Interviewer: The target is a lipocalin family protein from Paracoccaceae.

Target sequence: MYRLIALALLLSACGGAQTVPGYRKPGTDIWSNAVLEVPRLAGDWRQAADFAPPGASCAAGGLTIRPVAAGGLEVSGRLCLGGQARAISGQLAASGPGRFRPSGPGFAGADAEWWVLWADTGYRSLVIGTPSGAFGFALDREGALPADRRAAAREILDWNGYDVTRAVFVD

Starting minibinder sequence: SEEEHEKFRFLFFETAITFLILNKLDSKKKKKLKKIFDKYIKKFKKLDKDDIEAMKKLLKEFIEEISQI

Structure prediction before any mutation:
């Protein structure tokens, strides 16, 4: 009985990710910003978007980002992730172009590789995701994304396989 | 190199998104753009990661094809 149930779950996992929660459609490509200028990520950011279940209530957070040696980042603050408030504190090691991996604890709700999917020309707005789709969020220097950046963020998330109907933007 | 290959891979994506937004493509044209994009990404993934001129040529061909949407 138990082995047959486990085998069925394994076959389902091989055919899809329905037992692993996520905000991205399985089997879609994801793209990091391979020309990201890491020093320009420095400073204070307000959270502008989350992916959350319907009816979730979480006051938008923010991050302070400090670029460190070897292309890594030190981050601290609070994010809404999946509609839940999460304290974020620690270092992200550079793991590829526009990609950063948590190097220790302090990333509950976002303990997977951070891919910067997009930064606008002025580095006012960022869109961040992860290949599994376990989380996704946007950051903005001033809070809510301007209308043109919100439209761009929606297209970027959609093109990266995120289900934008589950996106919650700060107004 | 791997790094240059990743940068060109992103340039295909950025080109597609910029074209979509600037031309305000409706859903039918967005689907056409995405089909063309997927075709070129498949070709791009097969290129030698050290052949920068092939990457540039393929990106130019992509730009020319989407301009006709």
């Amino acid at each position: 009985m138990y082995r047959l149930i486990a085998l069925a779950l394994l076959l389902s996992a091989c055919g899809g990710a329905q037992t692993v929660p996520g905000y991205r459609k399985p089997g879609t490509d994801i793209w990091s910003n391979a020309v990201l200028e890491v020093p320009r990520l420095a400073g204070d950011w307000r959270q502008a978007a989350d992916f959350a279940p319907p009816g979730a209530s979480c006051a938008a957070g923010g991050l302070t980002i400090r670029p460190v040696a070897a292309g890594g980042l030190e981050v601290s603050g609070r994010l809404c992730l999946g509609g839940q408030a999460r304290a974020i504190s620690g270092q992200l090691a550079a793991s590829g172009p526009g990609r950063f991996r948590p190097s220790g604890p302090g990333f509950a709700g976002a303990d997977a590789e951070w891919w910067v999917l997009w930064a606008d020309t002025g580095y006012r707005s960022l869109v961040i995701g992860t290949p599994s789709g376990a989380f996704g969020f946007a950051l903005d220097r001033e809070g809510a994304l301007p209308a043109d950046r919100r439209a761009a963020a929606r297209e970027i998330l959609d093109w990266n396989g995120y289900d934008v109907t589950r996106a919650v933007f700060v107004d | 190199s791997e790094e240059e290959h990743e940068k060109f891979r992103f340039l295909f994506f950025e080109t597609a998104i910029t074209f979509l937004i600037l031309n305000k493509l409706d859903s039918k044209k967005k689907k056409k753009l995405k089909k063309i994009f997927d075709k070129y990404i498949k070709k791009f993934k097969k290129l030698d990661k050290d052949d920068i001129e092939a990457m540039k040529k393929l990106l130019k061909e992509f730009i020319e094809e989407i301009s006709q949407i």

All structures and binding effects discussed here are computed, not measured.

What does the binder mutation Leu33→Phe, in helix 2, do?

Designer: It is expected to reduce affinity, so the starting design remains the incumbent. Leu33 rests against the target's Trp159. Phenylalanine may be too bulky there, but the mutant cannot be placed reliably, so that is a guess.

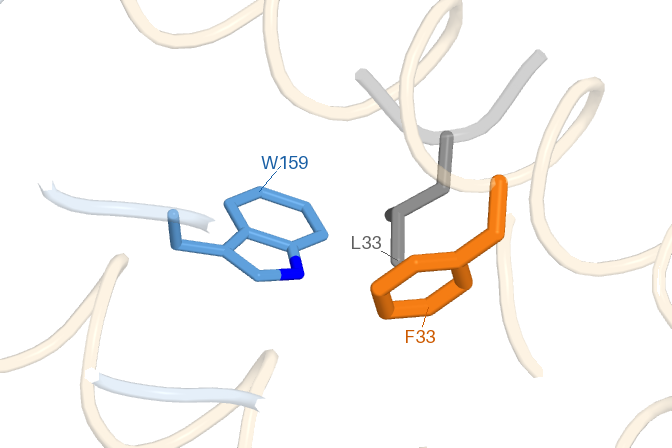
Leu33→Phe beside target Trp159, with the old side chain in gray, the new one in orange and target residues in blue. Only one of the repeated predictions is pictured each time, with dashes for its possible hydrogen bonds; a bond that most other predictions lack is treated as absent in the text.

Interviewer: What about Ile41→Pro, in the same helix?

Designer: Predicted affinity is about the same, and the mutation is not kept. Ile41 only grazes the target's Asp29, while proline grazes Asp29 and Trp31. Proline usually strains a helix, but there seems to be little contact to lose here.

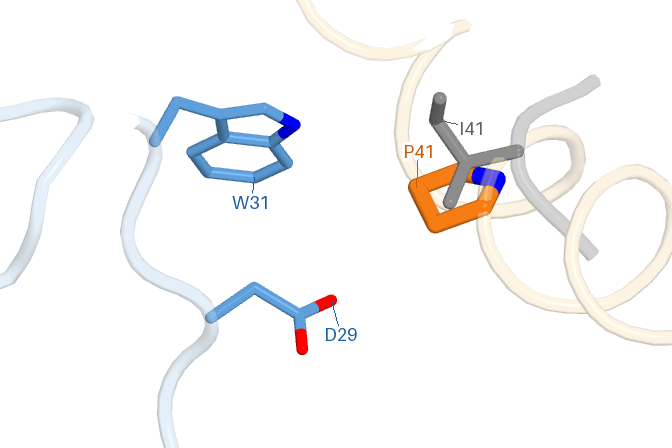
Ile41→Pro with target Asp29 and Trp31.

Interviewer: And Glu6→Asp, in helix 1?

Designer: The predicted effect is neutral, so the incumbent stays. Glu6 lies against the target's Pro97 and forms a salt bridge with Arg99. The shorter aspartate loses that bridge and merely brushes Ala34 and Pro97. The contacts don't explain why this costs nothing.

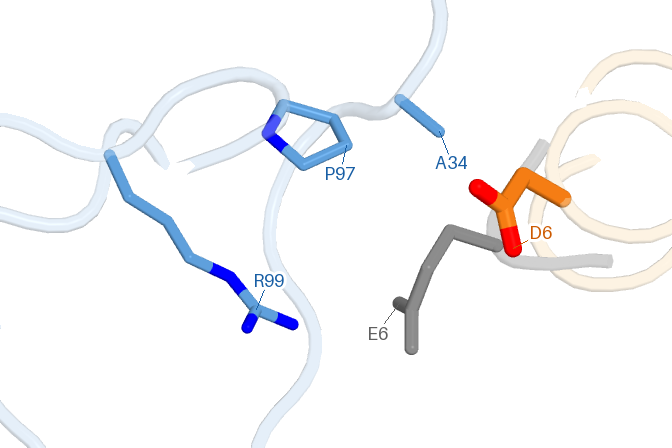
Glu6→Asp with target Ala34, Pro97 and Arg99.

Interviewer: How does Phe10→Tyr, a turn further along, fare?

Designer: It is expected to enhance affinity, and this design becomes the incumbent. Phe10 covers the target's loop at Ser32, Asn33, Ala34 and Val35, and tyrosine keeps all but Ala34. A hydroxyl might suit this partly polar loop, though no new hydrogen bond appears to account for the gain.

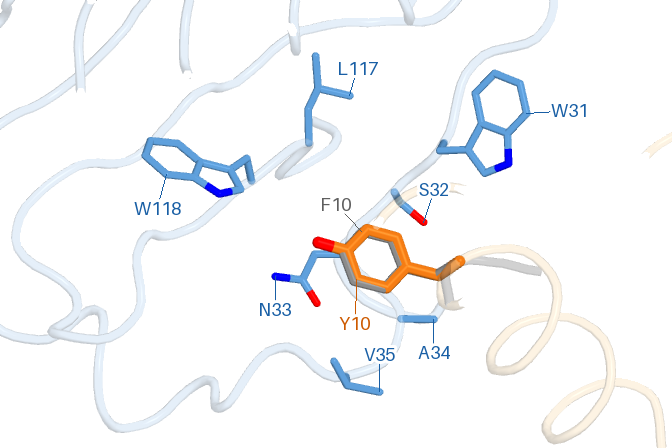
Phe10→Tyr with the target's Trp31 to Val35 loop, Leu117 and Trp118.

Interviewer: What happens with Arg9→Trp, next door?

Designer: The predicted effect is negative, so arginine stays. Arg9 lies on the target's Trp31 and makes backbone hydrogen bonds involving Ile30 and Trp31. Tryptophan touches Asp29 and Trp31 without those bonds. They apparently matter more than escaping the like charge of target Arg99, or the packing gained by binder Leu25 and Lys30.

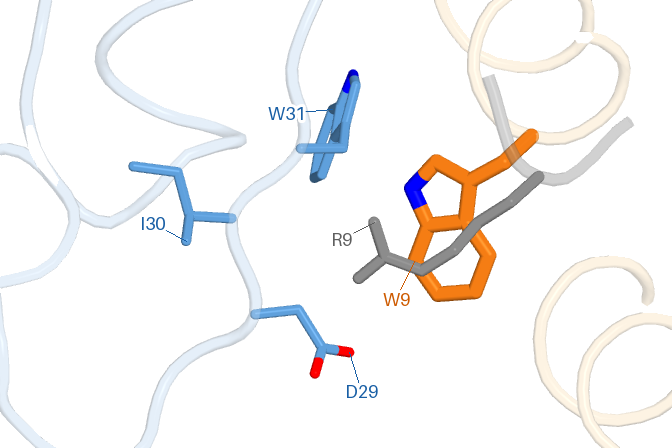
Arg9→Trp with target Asp29, Ile30 and Trp31.

Interviewer: What does Glu6→Asp do now that the binder carries Tyr10?

Designer: Here it is expected to reduce affinity, and it is dropped. The bridge to target Arg99 goes as before, but binder Arg9 also loses its hydrogen bond to the target's Ile30 backbone. That further loss may explain the different outcome.

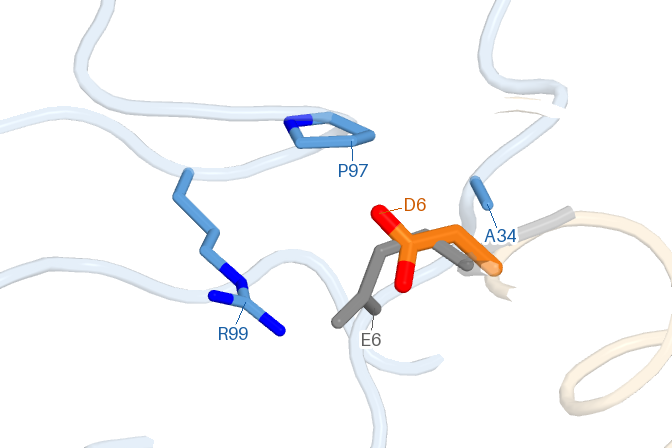
Glu6→Asp with target Ala34, Pro97 and Arg99.

Interviewer: And Lys45→Ile, in helix 2?

Designer: Its predicted effect is negative, leaving the incumbent in place. Lys45 pairs with the target's Asp29, whereas isoleucine finds no lasting partner. Binder Arg9 also loses its bond to target Ile30. A new salt bridge from binder Lys30 to target Asp158 seems not to compensate.

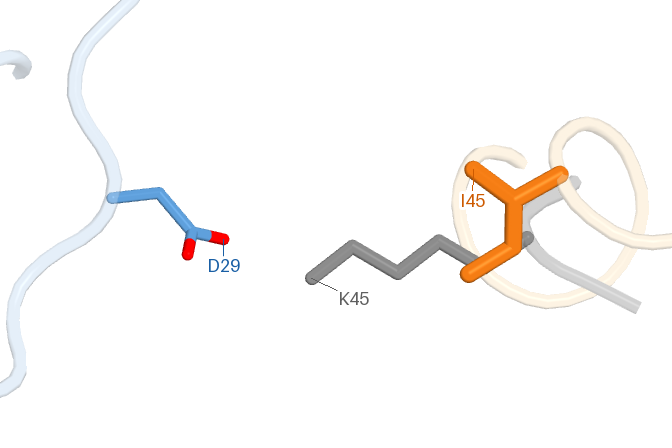
Lys45→Ile with target Asp29.

Interviewer: What comes of Glu6→Lys?

Designer: It is expected to reduce affinity sharply, so glutamate stays. Lysine still touches the target's Pro97, but puts a positive charge where Arg99 had an acidic partner, probably causing repulsion. The links from binder Arg9 to target Ile30 and from binder Lys45 to target Asp29 disappear too.

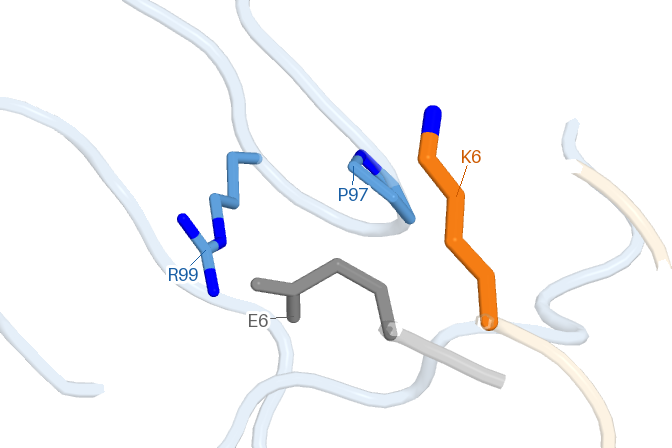
Glu6→Lys with target Pro97 and Arg99.

Interviewer: How about Lys45→Met?

Designer: The predicted effect is negative, and lysine is retained. Methionine is similarly long and flexible, but loses the salt bridge to target Asp29 and makes no stable contact instead. Together with isoleucine, it suggests that charge is what this position contributes in the incumbent.

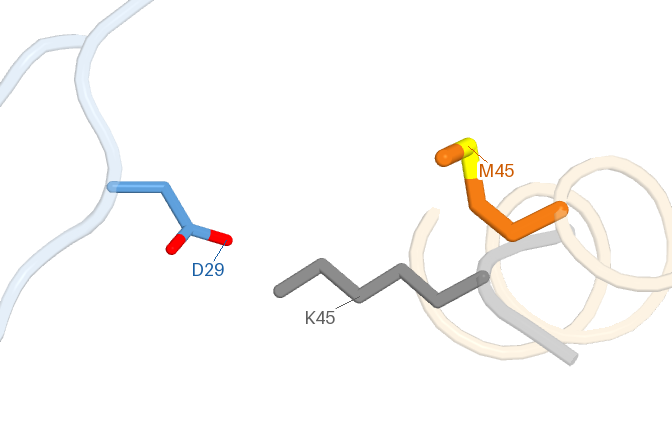
Lys45→Met with target Asp29.

Interviewer: What does Ile17→Tyr do in helix 1?

Designer: It has a strongly negative predicted effect and is discarded. Ile17 nestles against Glu155, Ile156 and Trp159 on the target's helix. Tyrosine keeps Ile156 but trades the others for Trp118 and Ala152. The ring is probably too large to sit where isoleucine does.

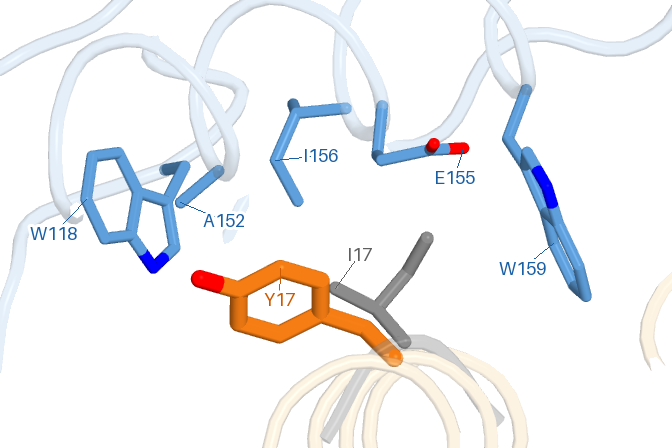
Ile17→Tyr with target Trp118, Ala152, Glu155, Ile156 and Trp159.

Interviewer: And Lys30→Tyr, in helix 2?

Designer: That is expected to reduce affinity, so the incumbent stands. The salt bridge with target Glu155 becomes a hydrogen bond and packing. Contacts shift elsewhere: binder Tyr10 gains a hydrogen bond to target Asn33, for example, while binder Arg9 and Leu20 let go of target Ile30 and Trp159, respectively. Either the lost charge or the rearrangement could be responsible.

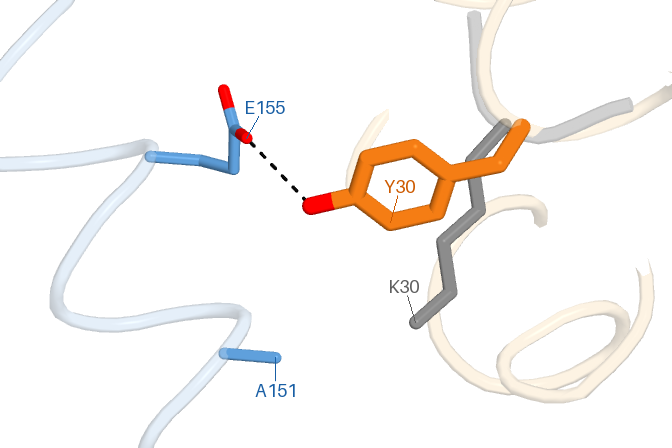
Lys30→Tyr with target Ala151 and Glu155, the old binder overlaid on the new pose.

Interviewer: What about Tyr10→Arg?

Designer: A large reduction in affinity is expected, and tyrosine stays. Its ring lies along the target's Ser32, Asn33 and Val35. Arginine instead touches Trp31, Ala34 and Pro97, bringing its charge near Arg99. Lost aromatic packing and repulsion plausibly both contribute.

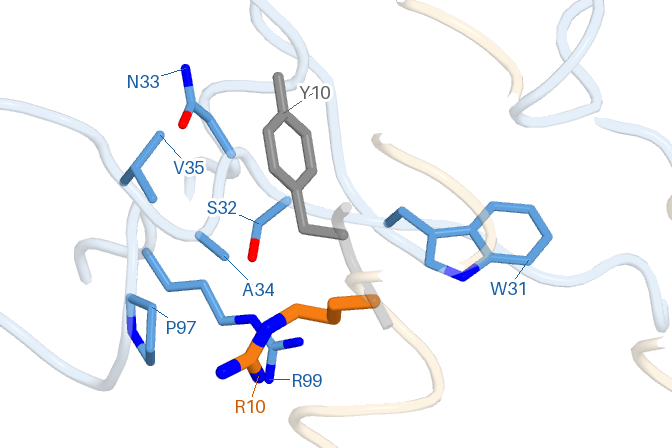
Tyr10→Arg with the target's Trp31 to Val35 loop, Pro97 and Arg99.

Interviewer: How does Lys7→Val, in helix 1, turn out?

Designer: The predicted effect is positive, so Val7 joins Tyr10 in the incumbent. Lysine touches the target's Ala34, whereas valine meets Val35, and binder Tyr10 now takes up Ala34. A compact nonpolar side chain seems a better match for this hydrophobic end of the loop.

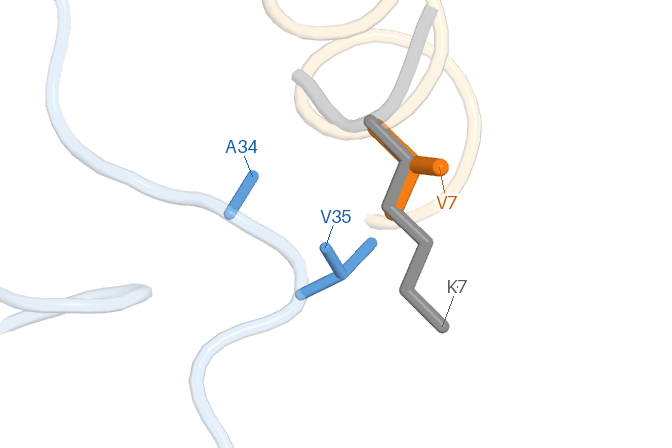
Lys7→Val with target Ala34 and Val35.

Interviewer: And Ile41→Tyr?

Designer: It is expected to enhance affinity and is carried forward. In the incumbent, Ile41 contacts the target's Trp31, while tyrosine spans both Trp31 and Asp29. Binder Ile21 gains contact with target Glu155, and binder Lys30 bridges to target Asp158. In exchange, binder Lys45 loses its bridge to Asp29, and binder Phe13 leaves target Ile156 and Asn160. The ring's broader coverage of the loop may outweigh those losses.

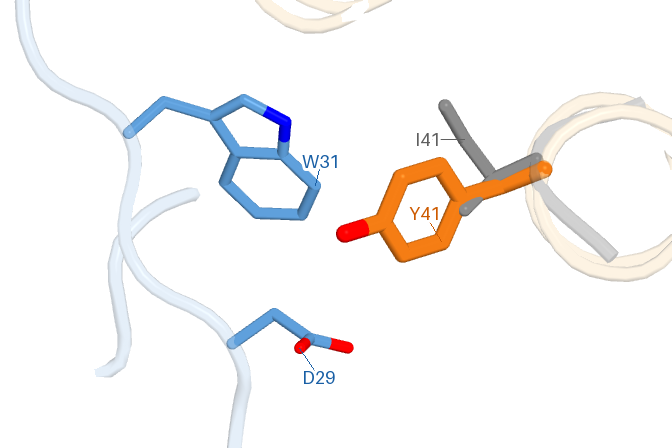
Ile41→Tyr with target Asp29 and Trp31.

Interviewer: What happens with Phe13→Val, in helix 1?

Designer: The predicted effect is negative, so phenylalanine stays. Both side chains touch the target's Trp31 and Trp159, but valine presumably fills the space less well. Nearby, binder Arg9 loses its backbone hydrogen bond to Trp31, and binder Ile17 and Leu20 lose contact with target Glu155 and Trp159, respectively.

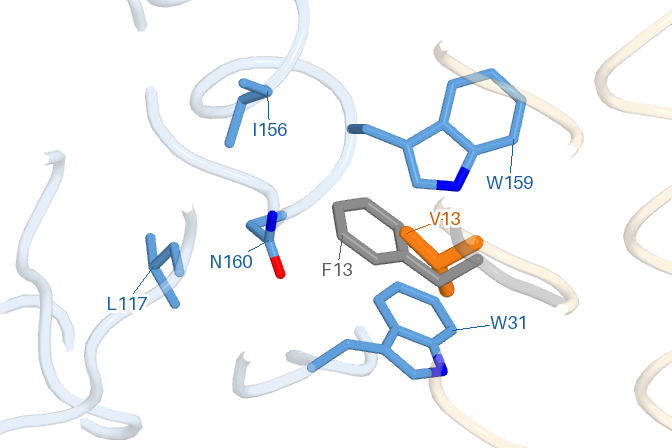
Phe13→Val with target Trp31, Leu117, Ile156, Trp159 and Asn160.

Interviewer: What about Leu20→Met, further along that helix?

Designer: It is expected to reduce affinity and is not adopted. Methionine meets the target's Glu155 and Trp159 just as leucine does, so its own contacts offer no explanation. Binder Phe13 regains target Ile156 and Asn160, but binder Ile17 leaves Glu155 and binder Lys30 loses its bridge to target Asp158, which may tip the balance.

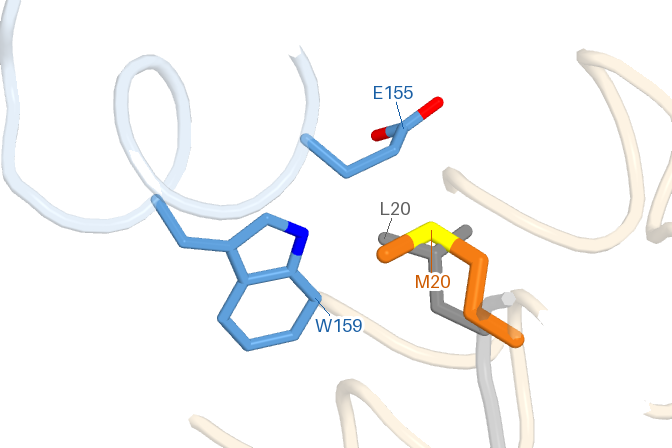
Leu20→Met with target Glu155 and Trp159.

Interviewer: How does Glu6→Thr fare?

Designer: Its predicted effect is negative, and the incumbent holds. Threonine keeps contact with target Pro97 but has no charge to pair with Arg99, a likely cause. Binder Arg9 also loses its backbone hydrogen bond to target Trp31.

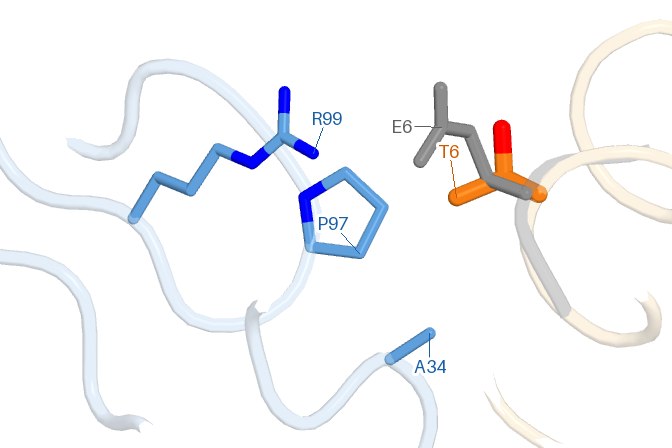
Glu6→Thr with target Ala34, Pro97 and Arg99.

Interviewer: And Tyr10→Phe, restoring the original residue?

Designer: Affinity is expected to be essentially unchanged, so tyrosine remains. Both rings cover the target's Ser32 through Val35, although with phenylalanine binder Arg9 loses its backbone hydrogen bond to target Trp31. The ring seems to be the main requirement, with the hydroxyl's benefit depending on the surrounding sequence.

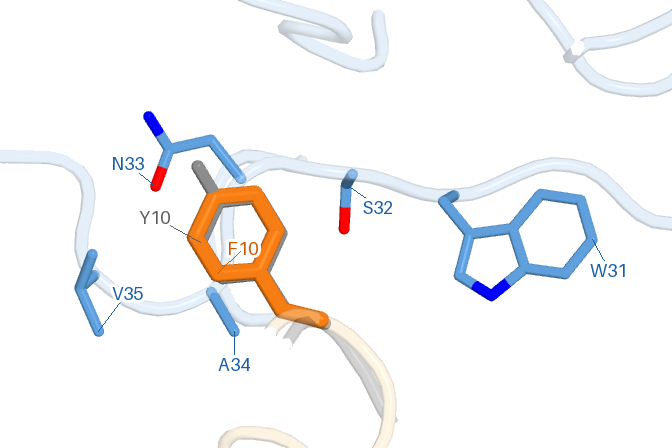
Tyr10→Phe with the target's Trp31 to Val35 loop.

Interviewer: Which design is best overall?

Designer: The one carrying Lys7→Val/Phe10→Tyr/Ile41→Tyr. Together these mutations are expected to enhance affinity greatly over the start, and the interface is predicted with confidence.

Final sequence: SEEEHEVFRYLFFETAITFLILNKLDSKKKKKLKKIFDKYYKKFKKLDKDDIEAMKKLLKEFIEEISQI

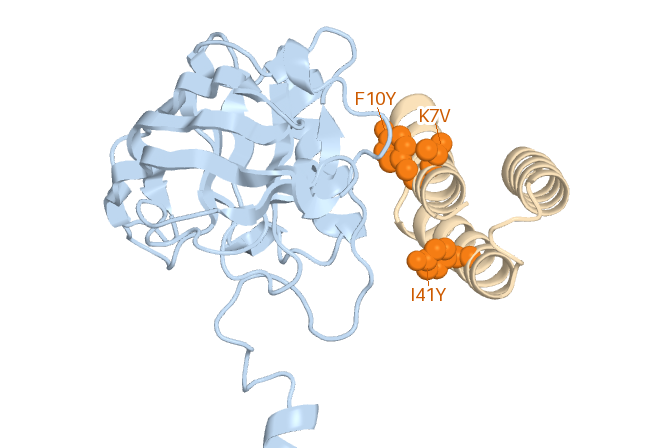
The final complex, with the target in pale blue, the binder in pale orange and side chains that differ from the start as orange spheres.

Interviewer: What does this target want from a binder?

Designer: The predictions favor a hydrophobic face around the target's Trp31 and Trp159. Binder Phe13 and Phe37 touch both, while Ala16, Ile17, Leu20, Leu33 and Lys34 surround the latter. Along the target's Asp29 to Val35 loop, they favor valine at binder position 7, an aromatic ring at 10, tyrosine at 41 and a hydrogen-bonding arginine at 9.

Around that core, they favor complementary charges: binder Glu6 for target Arg99, and binder Lys30 for target Glu155 and Asp158. Lysine at binder position 45 beats nonpolar replacements while it pairs with target Asp29, though that bridge is absent once Tyr41 arrives.

Above all, the predictions argue against new positive charge at binder positions 6 and 10, near target Arg99, and against a bulky ring at 17. They also disfavor shrinking binder Phe13, enlarging Leu33 or swapping Leu20 for methionine, which suggests that the core needs the right shapes as well as nonpolar surface.